User: How can an antibody grip a site that mixes greasy helical patches, exposed tyrosines and charges of both signs? The target is a PadR family transcriptional regulator from the Terrabacteria group.

Target: MDIEDWKSQLKRGSLELCILTLLKNRPYYGYELITVLSNWEIVAAKENTIYPLLRRLTKENFLESYWEDAENGPRRKYYCITPLGIKYLVEMTTQWTYLKLAITDIQKYEEE

Starting Fv: VH: QVQLVQSGAEVKKPGASVKVSCKGSGYTFLYFNLHWVRQAPGQRLEWIGEIDPLFDTPKYNQKFKGRVTLTVDISASTAYMELSSLRSEDTAVYYCAREILLSGGYEALDIWGQGTLVTVSS VL: DVVMTQSPLSLPVTPGEPASISCRSSQSLSQDEVRWRLNWYLQKPGQSPQLLIYGASNRASGVPDRFSGSGSGTDFTLKISRVEAEDVGVYYCMQTLQVPYTFGQGTKVEIK

Folding the sequences together gives this model.
Amino acid sequence: MDIEDWKSQLKRGSLELCILTLLKNRPYYGYELITVLSNWEIVAAKENTIYPLLRRLTKENFLESYWEDAENGPRRKYYCITPLGIKYLVEMTTQWTYLKLAITDIQKYEEE
Amino acid sequence: QVQLVQSGAEVKKPGASVKVSCKGSGYTFLYFNLHWVRQAPGQRLEWIGEIDPLFDTPKYNQKFKGRVTLTVDISASTAYMELSSLRSEDTAVYYCAREILLSGGYEALDIWGQGTLVTVSS
Amino acid sequence: DVVMTQSPLSLPVTPGEPASISCRSSQSLSQDEVRWRLNWYLQKPGQSPQLLIYGASNRASGVPDRFSGSGSGTDFTLKISRVEAEDVGVYYCMQTLQVPYTFGQGTKVEIK
Repeated sequence: MDIEDWKSQLKRGSLELCILTLLKNRPYYGYELITVLSNWEIVAAKENTIYPLLRRLTKENFLESYWEDAENGPRRKYYCITPLGIKYLVEMTTQWTYLKLAITDIQKYEEE
Repeated sequence: QVQLVQSGAEVKKPGASVKVSCKGSGYTFLYFNLHWVRQAPGQRLEWIGEIDPLFDTPKYNQKFKGRVTLTVDISASTAYMELSSLRSEDTAVYYCAREILLSGGYEALDIWGQGTLVTVSS
Repeated sequence: DVVMTQSPLSLPVTPGEPASISCRSSQSLSQDEVRWRLNWYLQKPGQSPQLLIYGASNRASGVPDRFSGSGSGTDFTLKISRVEAEDVGVYYCMQTLQVPYTFGQGTKVEIK
């Protein structure tokens, strides 16, 4: 197993948290999320990863979606977080904190 | 019931600081952003800022840049607004208000504290 | 900053008559031309503000049907179909599109 496999596992475990974190601040359209997440390699993702995830989160009622009002050309589909999505984000953030602390404690286990 | 209870009225001299508290009850504090809004006598409502208790991240009206600090104490379900270098024009009622997320991705201030009168006089 | 302008600033009404309050913004209150970031609040004498209308046209929970909101772009209206004594107070529009969030001057509704 090389480091790229490890990085992929980290992305699968964290991408949902990153997306909901962005959406807590404001609505985004799908390509905008792809663009913003590209600023961080470990959570960067393309259309074939992002859109199925957005579809699932919407089906689970963590997100809602709506179309912009455009007179010509393709319209953008915006996603916004729901109250249930906020609750889920809080739980995910809490568990992330516990994981970070646990790893830190394990790194120190033999020192005490 | 869901409510926001603020600290009592304050009388301050110019140049002093004031710290107003806002305690939330009847709901999960981490789920909702809190806003601060003031109203000087006979004046319109004026937005001061907001804070996201989940990430401890404030946003400020630049009018108050450098003089206002928004903080939270999650364990006490309490938000604080500190305003420094007080001037007579800072005399106002200061409100905290809870932001809720409504269907369709709208946000609004659904629950307001009772208000805290801050009087700045020589 | 987005400037919010209300008219009239004072509105004496007879109980049972309609009332109409205008709110105009210095720029469009939407990034998608679908969702209008405009809320209406009532501040009754001696009380904290209370939410009436969100998203230009949606009544908040518990708000009577006599209150309605409409508008788009930069022009918004709050209507009270039949004013009651409990409706006296100052009505504010508020934009939530961009920081700093801003309020109109207020419209004082009084029974006459």

Reply: It must cover nonpolar surface while finding partners for any polar groups it buries. All structures and outcomes here are predicted, not measured, and real binding may differ. Numbering is sequential along each chain; residues marked VH or VL are the antibody's, the rest the target's.

User: What does VH leucine 54 to glutamine do?

Reply: It is predicted to impair binding severely. The leucine nestles against target Lys24, Leu89, Val90 and Thr93. The mutant cannot be placed reliably, but a polar amide probably suits this largely nonpolar patch poorly.

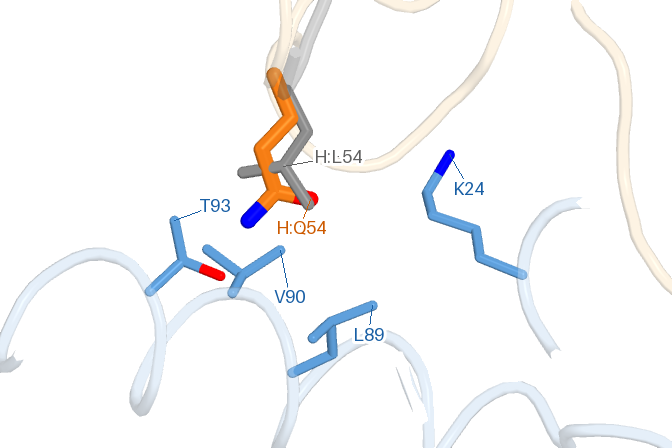
VH leucine 54 (gray) to glutamine (orange), overlaid on the earlier pose, with target Lys24, Leu89, Val90 and Thr93 in blue. The close-ups each come from a single predicted structure, whose polar contacts are dashed; the text follows the consensus of the predictions, so the two can differ.

User: And VL aspartate 32 to asparagine?

Reply: The swap is predicted to be neutral, so the start remains the baseline. Aspartate hydrogen-bonds to target Tyr66, touches Glu68 and Tyr78, and pairs backbones with Asp69. Asparagine engages only Glu68, where a new hydrogen bond may offset the losses.

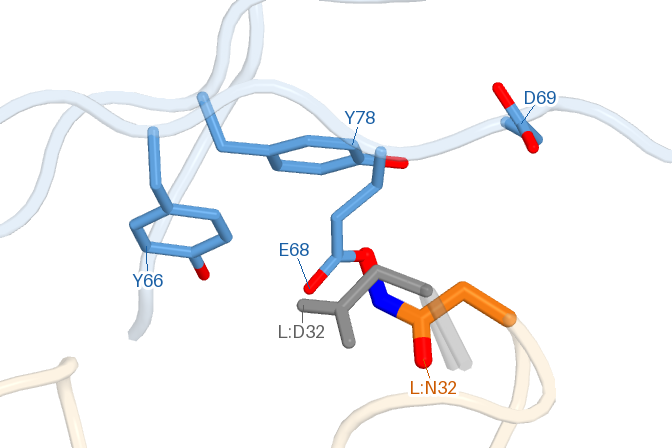
VL aspartate 32 to asparagine, with target Tyr66, Glu68, Asp69 and Tyr78.

User: VL aspartate 32 to serine, with VL glutamate 33 to glycine?

Reply: Predicted affinity is higher, and this becomes the baseline. Serine hydrogen-bonds to target Glu68, while VL position 33 makes little contact either way. Removing two negative charges near Glu68 and Asp69 may ease repulsion, though neither swap is isolated here.

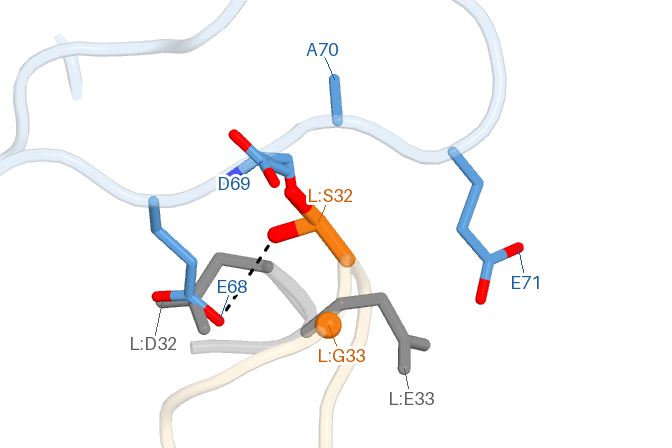
VL aspartate 32 to serine and glutamate 33 to glycine, overlaid near target Glu68 and Asp69.

User: VH phenylalanine 55 to histidine, plus VL serine 32 to lysine?

Reply: This mutant scores below the baseline. Phenylalanine rests on target Thr21 and Thr93, which histidine only grazes. Lysine lies against Tyr78 without serine's bond to Glu68. Either loss could matter.

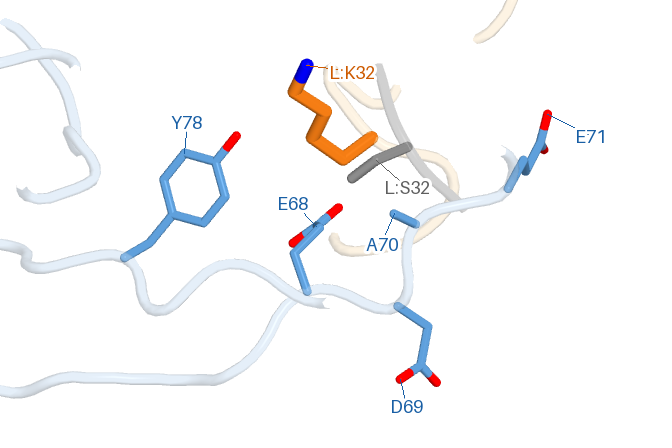
VL serine 32 to lysine, near target Glu68 and Tyr78.

User: What about VL serine 32 to threonine?

Reply: Predicted affinity is about unchanged, and serine stays. Threonine trades the hydrogen bond to target Glu68 for contact with Tyr29 and Tyr78, apparently an even exchange.

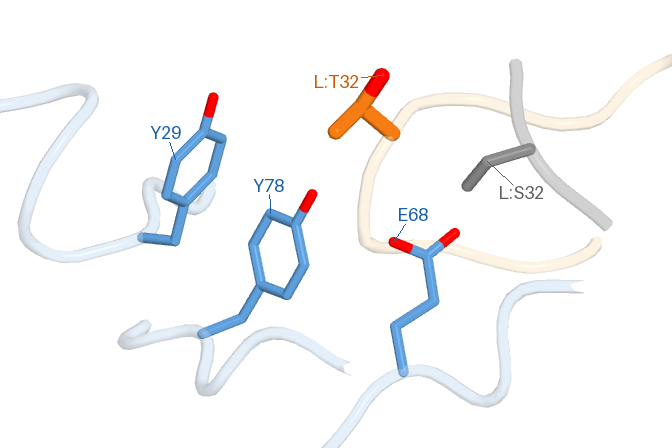
VL serine 32 to threonine, overlaid near target Tyr29, Glu68 and Tyr78.

User: VH glutamate 107 to tyrosine?

Reply: This swap is predicted to be beneficial and joins the baseline. Glutamate has no steady partner, whereas tyrosine hydrogen-bonds to the backbone of target Lys24, perhaps anchoring CDR-H3. VH Leu101 gains contact with Thr82 and Pro83, and VL Ser32 bonds to Tyr78, although VH Asn33 and VH Leu54 let go of Lys24.

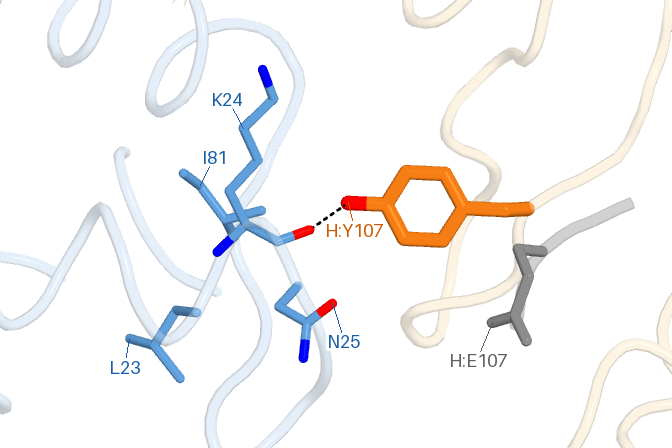
VH glutamate 107 to tyrosine, with target Leu23, Lys24, Asn25 and Ile81.

User: VL serine 32 to methionine, with VL glycine 33 to leucine?

Reply: The mutant is expected to be a much weaker binder. Both larger side chains find contacts, but serine's hydrogen bond to target Tyr78 and glycine's backbone bonds to Tyr66 and Tyr78 disappear, as does VL Arg35's salt bridge with Glu68. Their combined bulk may unseat the loop.

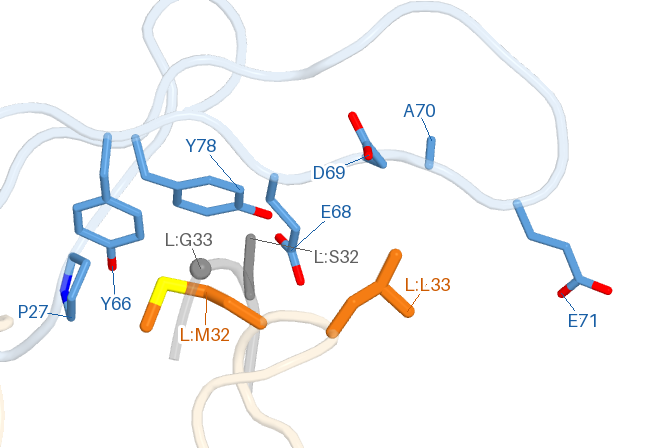
VL serine 32 to methionine and glycine 33 to leucine, overlaid near target Tyr66, Glu68 and Tyr78.

User: VH threonine 28 to asparagine and VH tyrosine 107 to tryptophan?

Reply: Predicted affinity is far lower. VH position 28 has no steady contact before or after. Tryptophan, lacking tyrosine's hydroxyl, loses the bond to target Lys24, and the pose shifts. That makes it the likelier cause, though the swaps are not separated.

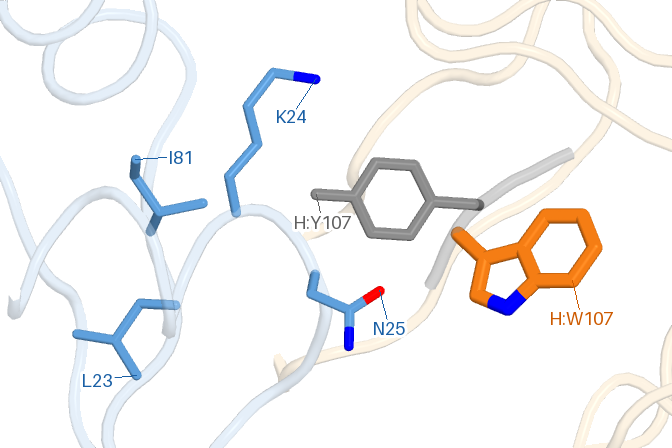
VH tyrosine 107 to tryptophan, near target Lys24 and Ile81.

User: VL serine 32 to aspartate, on its own?

Reply: It is predicted to be deleterious. Aspartate regains its starting contacts, but serine's bond to target Tyr78 goes, along with VL Gly33's backbone bonds to Tyr66 and Tyr78. Serine itself therefore seems useful in this setting, perhaps by positioning the neighboring backbone.

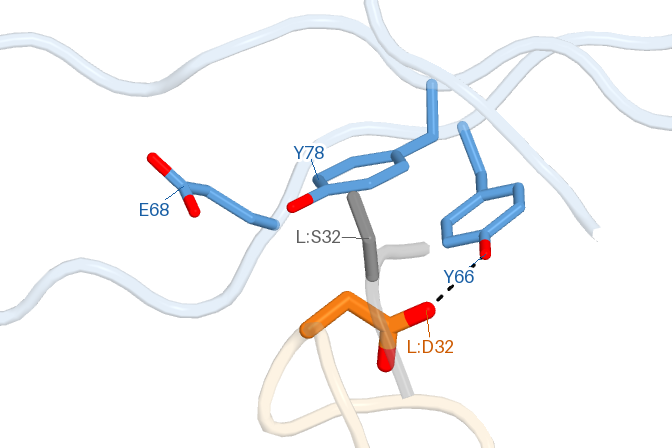
VL serine 32 to aspartate, overlaid near target Tyr66, Glu68 and Tyr78.

User: VH leucine 101 to methionine, plus VH glycine 104 to serine?

Reply: The pair scores below the baseline. Methionine covers target Ile81, Thr82, Pro83 and Ile86 as leucine does, and serine hydrogen-bonds to Glu64, which glycine merely brushes. These contacts don't explain the decline, though lost VL hydrogen bonds might contribute.

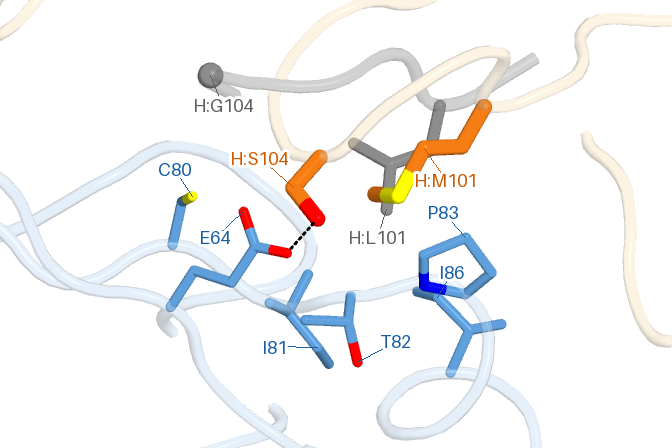
VH leucine 101 to methionine and glycine 104 to serine, near target Glu64, Thr82 and Ile86.

User: VH tyrosine 31 to arginine, with VH serine 103 to leucine?

Reply: Together they are predicted to impair binding greatly. Tyrosine leans on target Lys87 and Val90; arginine exchanges Val90 for Ile86 and brings a possibly repulsive charge near Lys87. VH position 103 only skims Glu64 either way, but cannot be ruled out.

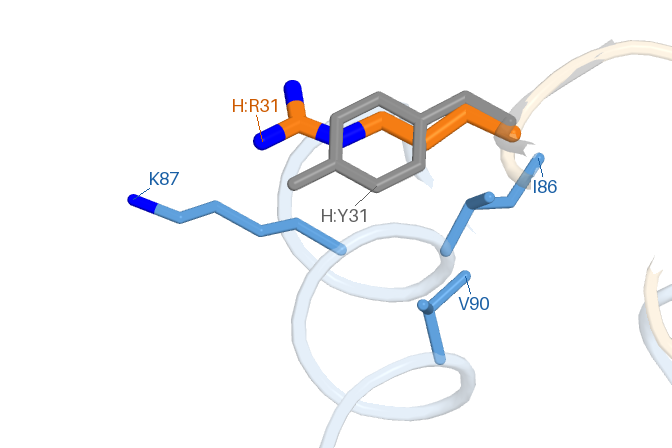
VH tyrosine 31 to arginine, with target Ile86, Lys87 and Val90.

User: VH aspartate 52 to tryptophan?

Reply: This mutant scores far below the baseline. Aspartate forms a salt bridge with target Lys24. Tryptophan presses against Lys24 and Leu89, but that contact apparently cannot replace the charge pairing.

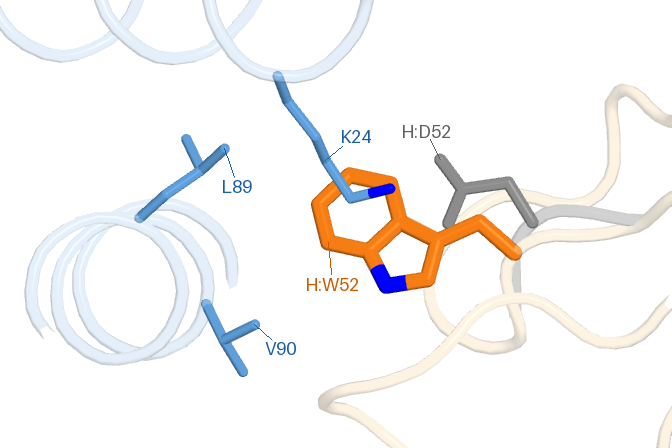
VH aspartate 52 to tryptophan, with target Lys24, Leu89 and Val90.

User: VH glutamate 99 to glutamine and VH glycine 104 to lysine?

Reply: The pair is predicted to improve binding, and both enter the baseline. Where glycine hardly reaches the target, lysine lies against Tyr66 and bonds through its backbone to Glu64. VH position 99 has no steady contact in either form. Both swaps raise the net charge, which may suit this acidic stretch, so neither takes sole credit.

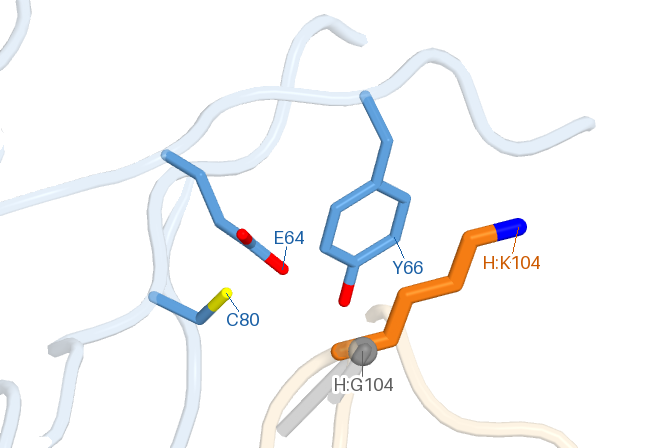
VH glycine 104 to lysine, with target Glu64, Tyr66 and Cys80.

User: VL glutamine 31 to serine?

Reply: It scores about level with the baseline, so glutamine stays. Contact with target Arg26 vanishes, as does VL Gly33's bond to Tyr78, suggesting both are dispensable.

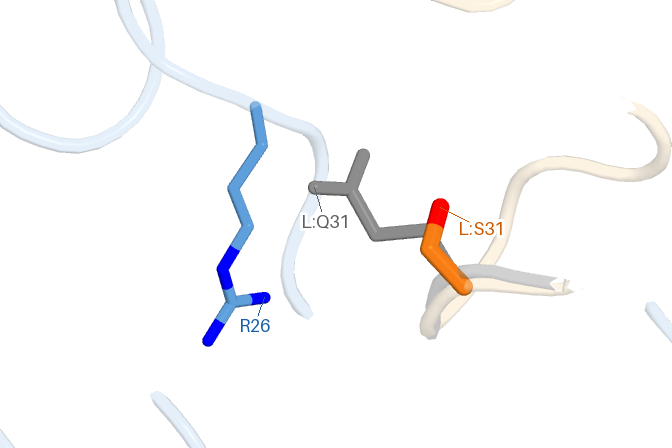
VL glutamine 31 to serine, with target Arg26.

User: Which design ranks highest overall?

Reply: The one carrying VH Gln99, VH Lys104, VH Tyr107, VL Ser32 and VL Gly33. It is expected to be a much stronger binder than the start, with a confidently modelled interface.

Final Fv: VH: QVQLVQSGAEVKKPGASVKVSCKGSGYTFLYFNLHWVRQAPGQRLEWIGEIDPLFDTPKYNQKFKGRVTLTVDISASTAYMELSSLRSEDTAVYYCARQILLSKGYYALDIWGQGTLVTVSS VL: DVVMTQSPLSLPVTPGEPASISCRSSQSLSQSGVRWRLNWYLQKPGQSPQLLIYGASNRASGVPDRFSGSGSGTDFTLKISRVEAEDVGVYYCMQTLQVPYTFGQGTKVEIK

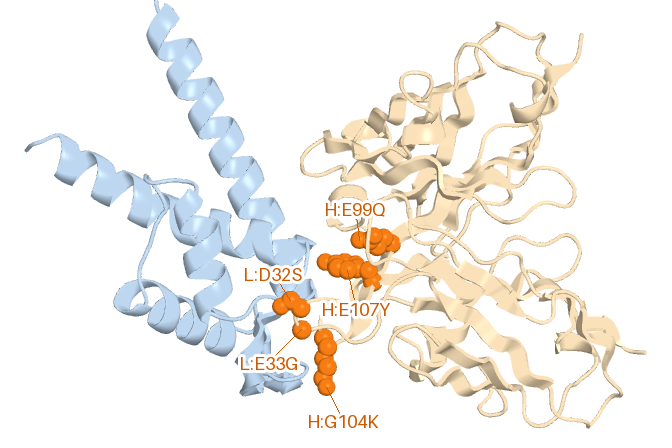
The final complex, with the target pale blue, the antibody pale orange and side chains that differ from the start as orange spheres.

User: So what does this target want from a binder?

Reply: The predictions favor nonpolar or aromatic side chains against its helices: VH Tyr31, VH Leu54, VH Phe55 and VH Leu101, though only VH Leu54 is varied alone. Target Lys24 is best served by VH Asp52 at its charge and VH Tyr107 at its backbone. Along the acidic strand, they favor serine or threonine at VL position 32 beside VL Gly33, and VH Lys104 paired with VH Gln99. They disfavor a polar amide at VH position 54, trading the Lys24 salt bridge for bulk, and an acidic or bulky pair at VL positions 32 and 33.